The target is a cold-shock protein from Nocardia, a member of a family of small proteins known for binding single-stranded nucleic acids. The site lay across its beta strands, where aromatic side chains are exposed, and extended into adjoining loops that carry charged residues.

Target sequence: MPTVHRITKRGRKNVKFGTVKWFNHEKGFGFITPDSGPDLFVRQADVHGHDALHRDQHVTFDAIDSPKGPAAQNVRSL

The starting design was a helical minibinder of 82 residues: MSEEEEEEIERFAADMWLIYRYQDELKRGRGGSRRFARRVIRAAERFREDPEFRRLYREMGGDLRELDRMLEELLRRAAAAA

Modelled complex:
Amino acid sequence: MPTVHRITKRGRKNVKFGTVKWFNHEKGFGFITPDSGPDLFVRQADVHGHDALHRDQHVTFDAIDSPKGPAAQNVRSL
Amino acid sequence: MSEEEEEEIERFAADMWLIYRYQDELKRGRGGSRRFARRVIRAAERFREDPEFRRLYREMGGDLRELDRMLEELLRRAAAAA
């Protein structure tokens, strides 16, 4: 059996998990409650694709420090 | 969306973050620094007094009666720490 070394596992490093606290679709922003740490601000522009986020939806994201406080980027629904 | 609307949303979000953060500190038995508590007081006062912030809170699905109860307790706790 040949070794499957050609398939490299590609994962996002330091991916965080959390749940949408609320999201205002008209204004395009909301908050995420991460599994660990303070709540994070999220804008629609930082959500992967065009999916609408819903309260209690499970998500993955990158956490960043922004001038206006902690924020989430690359948000993806699970 | 206009630049003015975007700035208003950002101020709203920043103040809401401060309130959420302070609630979390209180749940852990911490009240934060005096400087942090004063920032929280100013944010809470805007949510209590500013019609635009209150409208945005309702638009996000929030209940203003629950908000006012939360703000009353938060202001009492923050004033003691400031």

All structures and binding outcomes here were computed, and none was checked by experiment. The starting design, which could not be placed on the target with confidence, served as the first running best.

Trial 1 made M60F in the binder's third helix and was predicted to give a worse binder. Neither version had a reliable pose, so no contact explained the cost of exchanging a flexible methionine for a rigid ring. The mutation was dropped.

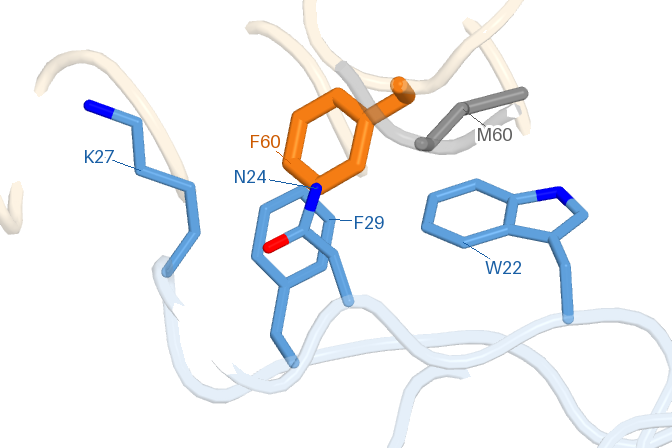
M60F is shown near target W22, N24, K27 and F29, with the old side chain gray, the new one orange and target residues blue. Dashes in these pictures mark polar contacts in a single prediction; the text goes by what most predictions agree on, which may be fewer bonds.

Trial 2 set W17A, in the first helix, against the running best, and predicted binding was about tied. The placement remained uncertain without the large indole ring, and the starting design was retained.

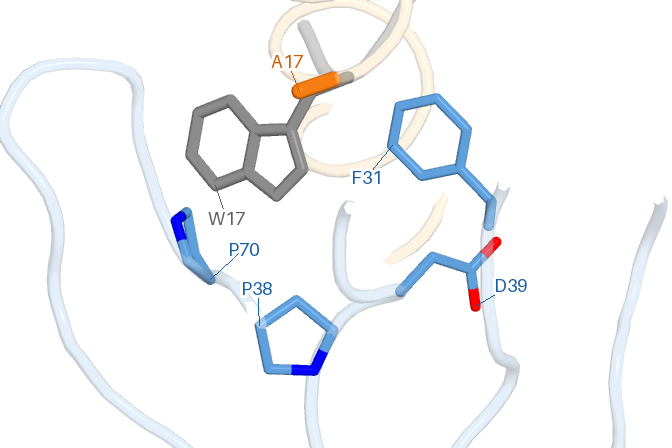
W17A is shown with target F31, P38, D39 and P70.

In trial 3, A13Y in the first helix was computed to be unfavorable for binding the target. It put a bulky ring in place of a methyl group, but without a dependable pose, crowding was only a possible cause. Alanine stayed.

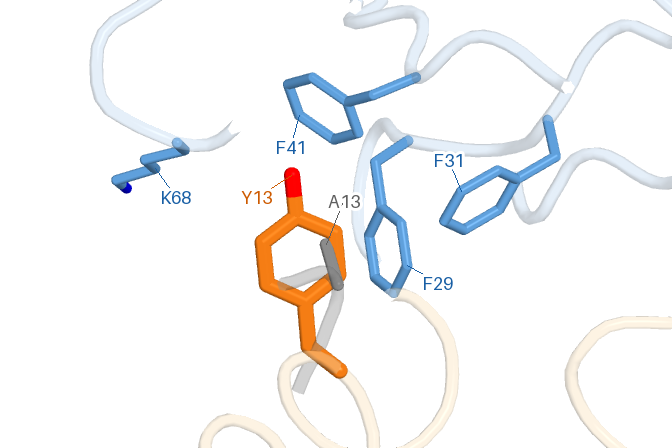
A13Y is shown with target F29, F31, F41 and K68.

Trial 4 introduced E59R in the third helix, and the prediction marked it as a poorer binder. The mutation reversed a charge, though neither complex was defined well enough to identify a partner for it. It was not kept.

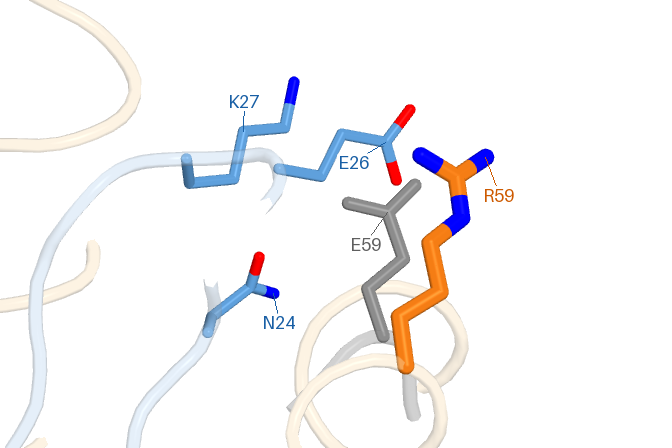
E59R appears beside target N24, E26 and K27.

Trial 5 compared E5Y/I9Y/R21Y with the running best, which held the advantage in predicted binding. Adding three tyrosines along the first helix produced no settled pose, and the loss could not be assigned to any one of them. All were discarded.

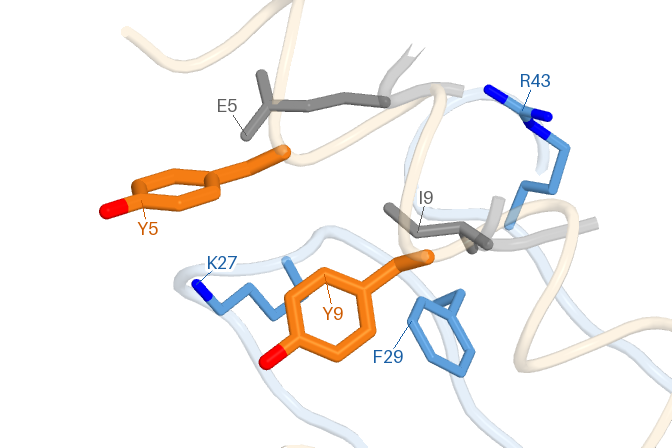
I9Y and E5Y are shown with target K27, F29 and R43.

In trial 6, Y20L in the first helix had essentially no effect on modelled binding. The leucine rested against target F31 and D39, whereas the tyrosine had no trustworthy placement for comparison. These contacts brought no clear gain, and binder Y20 remained.

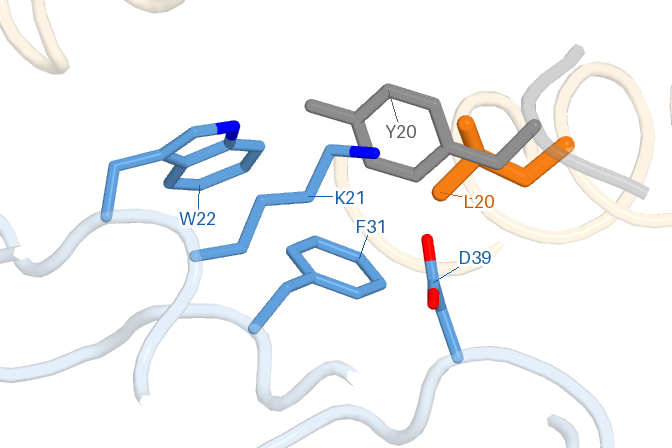
Y20L is shown among target K21, W22, F31 and D39.

Trial 7, F53Y in the third helix, was predicted to be a neutral change. The tyrosine made no consistent contact with the target, which may be why its added hydroxyl mattered little. It was not adopted.

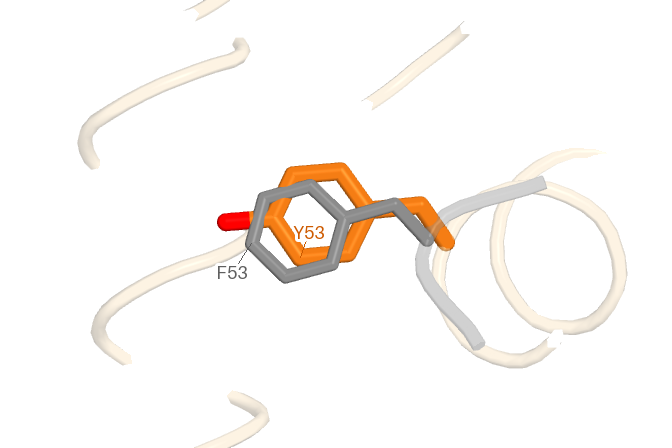
F53Y is shown with no target residue near enough to draw.

Trial 8 tested S2N/W17R/E45R and roughly tied with the running best in computed binding. The mutations lay in the binder's opening loop, first helix and second helix, respectively. The pose was still unresolved, leaving no contacts to interpret, and none of the three was kept.

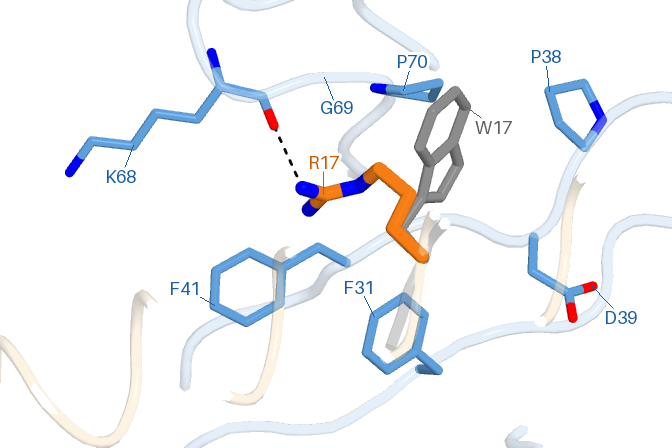
W17R is shown with target residues including F31, D39, F41 and P70.

In trial 9, E6R/F12Y/M60R was predicted to be unfavorable for binding. It reversed a charge and added a hydroxyl in the first helix, and put a charge at a nonpolar position in the third. With no reliable pose, the cause was unclear, and the starting design stood.

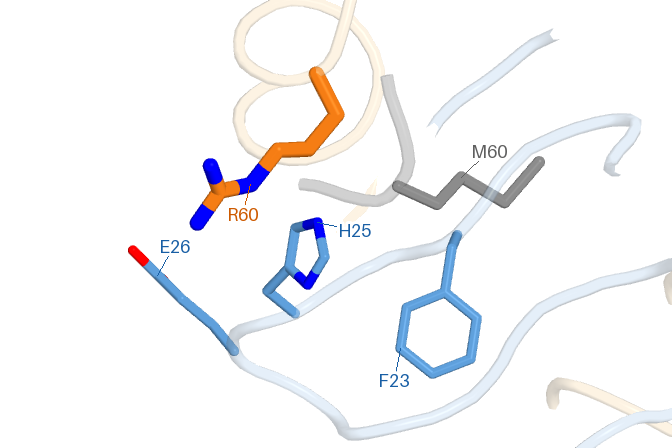
M60R is shown near target F23, H25 and E26, with the old binder laid onto the new pose.

Trial 10 made D24Y in the first helix and was predicted to give a better binder. The previously uncertain complex now had a defined pose, with the tyrosine lying against target G37 and P38. Glycine exposes its backbone and proline offers a nonpolar ring, so this loop plausibly suited an aromatic face better than a small, charged aspartate. D24Y was carried forward.

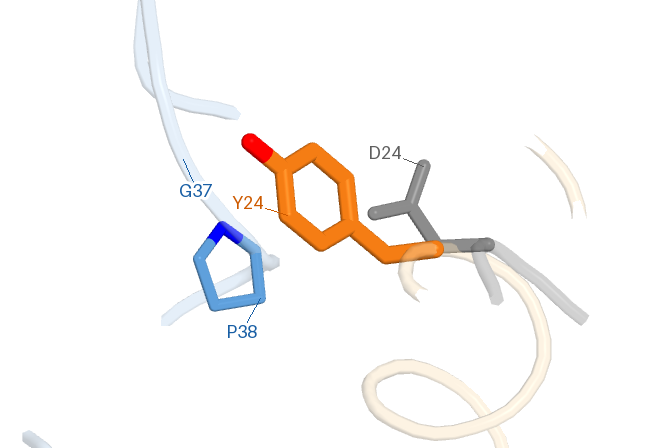
D24Y appears beside target G37 and P38.

Trial 11 set I9W against the new running best, and the predicted advantage stayed with the running best. Both side chains, projecting from the first helix, touched target K27 and F29. Elsewhere, binder W17 gained contacts with target F41, K68 and G69, but binder F12 left target F29 and binder E6 lost its salt bridge to target R43. The larger ring may have shifted the helix without finding new partners of its own. Isoleucine was retained.

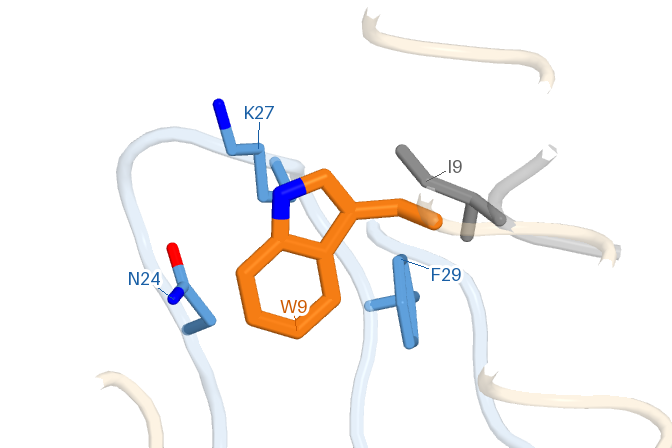
I9W is shown with target N24, K27 and F29.

In trial 12, M60V was computed to be strongly favorable for binding. Methionine had touched only target W22, while valine also reached N24 and F29. A compact, branched side chain probably let the third helix sit more snugly against this largely aromatic patch. The salt bridge from binder E6 to target R43 disappeared here too, suggesting that its loss alone had not decided the previous trial. M60V joined the running best.

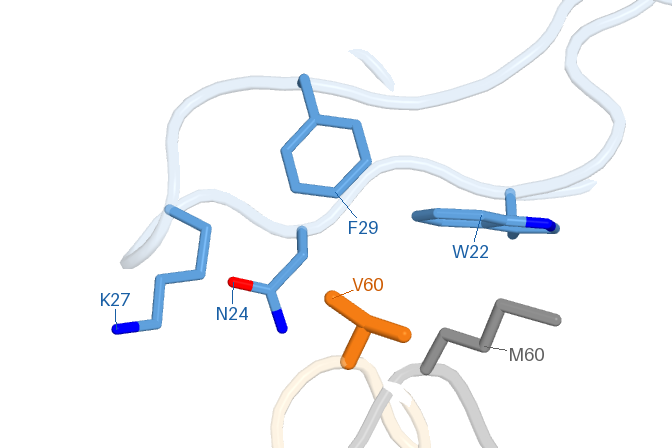
M60V is shown with target W22, N24, K27 and F29.

Trial 13 combined W17L/Y57F/V60L, which the prediction marked as a better binder. At binder position 17, tryptophan had touched target F31 and P70 and formed a hydrogen bond to the backbone of D39. Leucine gave up that bond but nestled among target F31, L40, F41, G69 and P70. Binder F57 met target W22, where the tyrosine had made no lasting contact. Binder L60 kept valine's partners and added target F23 and F31.

Nearby, binder F12 gained target F31 and binder L56 gained target K27, while a backbone hydrogen bond between binder E59 and target N24 was lost. Broader nonpolar packing seemed to outweigh the lost hydrogen bonds, although no single mutation could be credited. All three were carried forward.

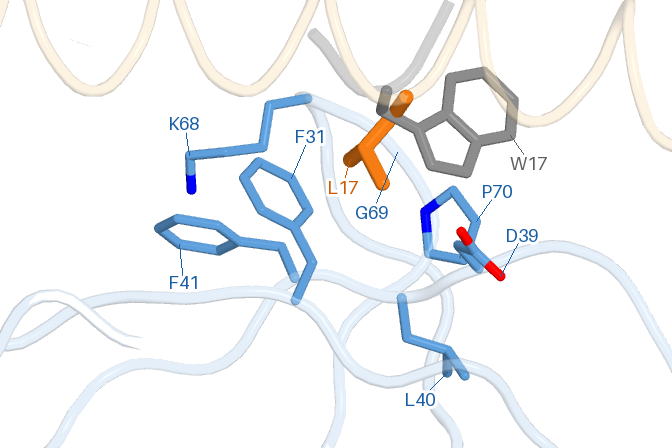
W17L is shown among target F31, D39, L40, F41, K68, G69 and P70.

Trial 14 compared Y20F with the running best, and the advantage in predicted binding went to the variant. Tyrosine had lain against target K21, F31 and D39 and formed a hydrogen bond with W22. Phenylalanine kept those neighbors and packed against W22 instead, as binder M16 now did too. Removing the hydroxyl may have allowed a closer nonpolar fit. Since leucine had been neutral here, the ring might also have mattered, though that test used an earlier design. Y20F was kept.

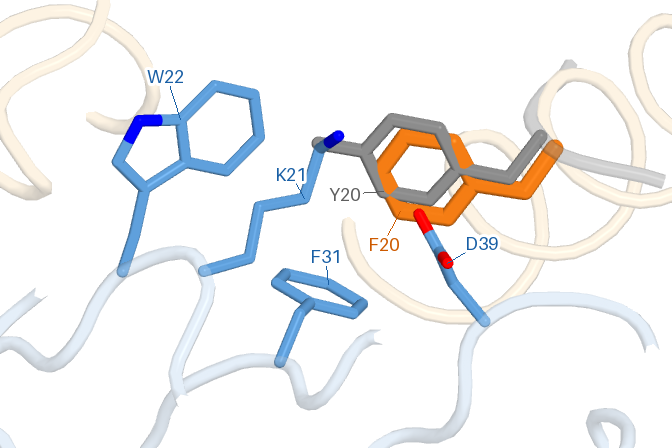
Y20F is shown among target K21, W22, F31 and D39.

In trial 15, D15H/Y24D/D50S was unfavorable for modelled binding. Binder positions 15, in the first helix, and 50, in a loop, had no stable target contact before or after. Returning position 24 to aspartate removed its packing against target G37 and P38. Binder A13 also gained target F31, and binder L17 lost target K68. Given the result for D24Y alone, the missing tyrosine was the likeliest cause, but this trial did not isolate it. The set was dropped.

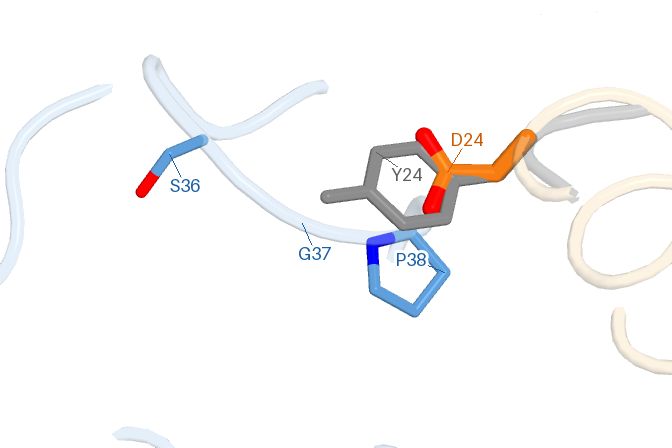
Y24D appears beside target S36, G37 and P38.

Trial 16, E8L in the first helix, was predicted to be a neutral change. Neither side chain engaged the target consistently, so the added nonpolar surface apparently had nothing to cover. Binder M16 lost touch with target W22 at no evident cost. The running best was unchanged.

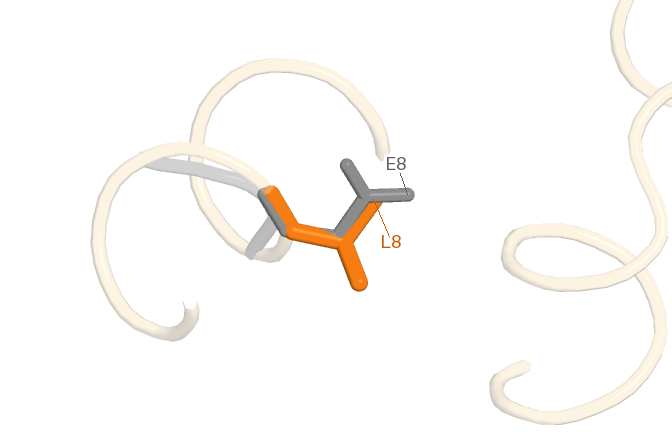
E8L is shown with no target residue close enough to draw.

Trial 17 set F57L against the running best, which kept the advantage in computed binding. Both residues touched target W22, and the backbone hydrogen bond between binder E59 and target N24 returned, so the contacts alone did not explain the loss. A phenyl ring may simply have fitted the target's indole better than leucine did. Phenylalanine stayed.

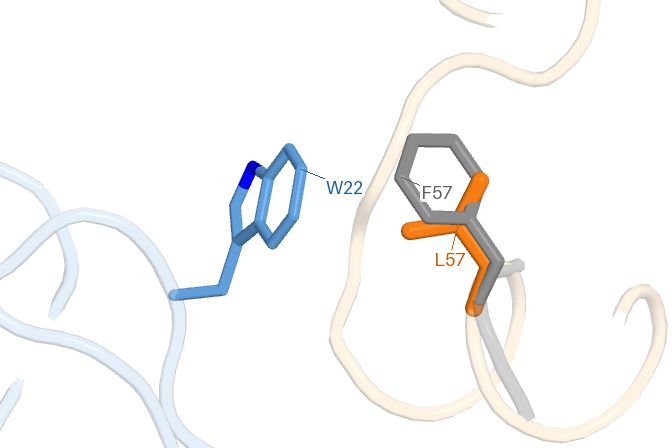
F57L appears beside target W22.

In trial 18, L60Y was predicted to be strongly unfavorable for binding. Tyrosine kept target W22, N24 and F29 and gained K27, but lost F23 and F31. The first helix also gave up contacts, between binder F12, M16 and L17 and target F31, W22 and K68, respectively. A rigid ring with a polar tip was probably too large for this spot and disturbed the neighboring packing, a reading consistent with the earlier loss from M60F. Leucine was retained.

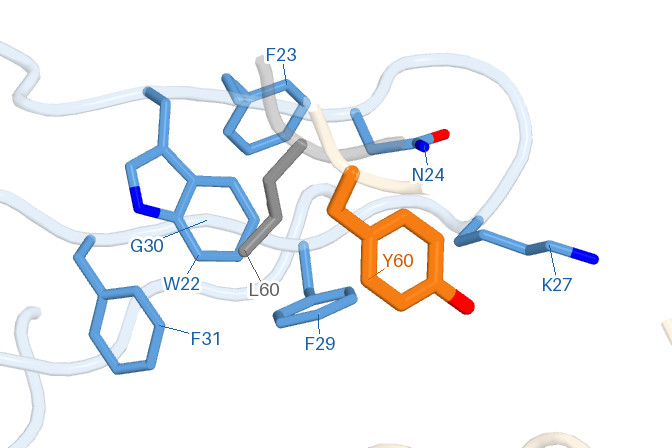
L60Y is shown among target W22, F23, N24, K27, F29, G30 and F31.

Trial 19 combined D15N/G32P/L74V, which the prediction marked as about neutral. These positions, in the binder's first helix, a loop and the fourth helix, made no persistent target contact in either version. The contact between binder M16 and target W22 and the backbone hydrogen bond between binder G61 and target R55 both vanished with little apparent consequence. The mutations were not adopted.

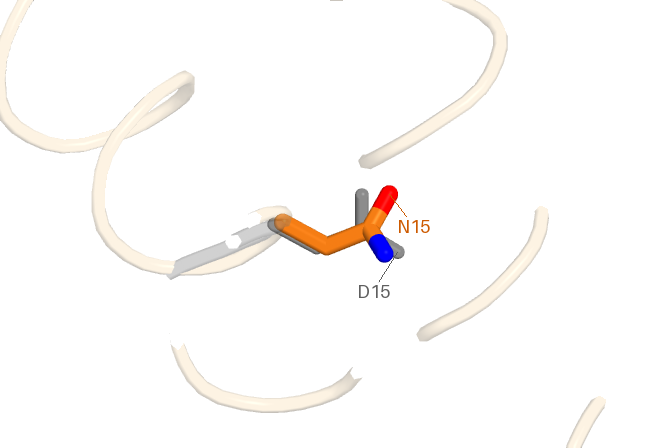
D15N is shown with no target residue near enough to include.

The overall best was the design from trial 14, which carried W17L/Y20F/D24Y/Y57F/M60L relative to the start. It had a confidently modelled interface and far better predicted binding than the starting design.

Final sequence: MSEEEEEEIERFAADMLLIFRYQYELKRGRGGSRRFARRVIRAAERFREDPEFRRLFRELGGDLRELDRMLEELLRRAAAAA

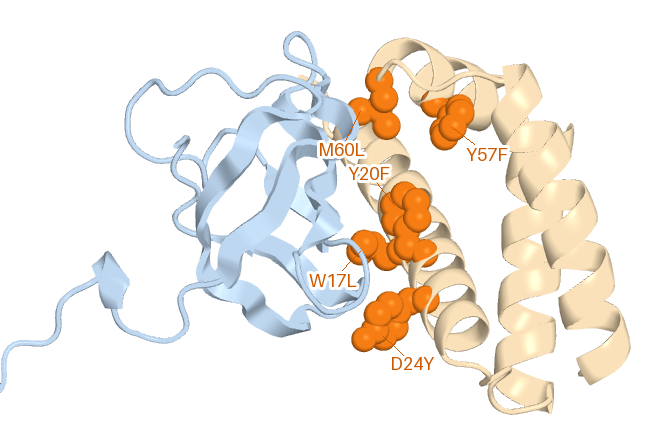
The whole final complex is shown with the target pale blue, the binder pale orange and the side chains that differ from the start as orange spheres.

Taken together, the predictions favored a binder whose first and third helices covered target W22, F29, F31 and F41 with well-fitted nonpolar side chains. Binder position 60 did best with a branched aliphatic residue, valine or leucine. Positions 20 and 57 favored phenylalanine beside target W22, and position 24 favored tyrosine over aspartate against target G37 and P38. Position 9 preferred isoleucine to tryptophan. Leucine at 17 reached widely around target F31, F41 and P70, although its benefit was never tested alone. Binder F12, A13 and M16 filled out this surface. Around it, salt bridges joined binder E6 to target R43, binder E10 to target R43 and K68, and binder E59 to target K27, but their individual worth was not established.

The predictions argued against aromatic rings at binder position 60, leucine at 57 and a ring hydroxyl at 20, and, in designs with uncertain poses, against tyrosine at 13 and arginine at 59. Mutations away from the interface brought no predicted gain. What the predictions favored most was close nonpolar packing on the target's aromatic face, even at the price of a hydrogen bond or salt bridge.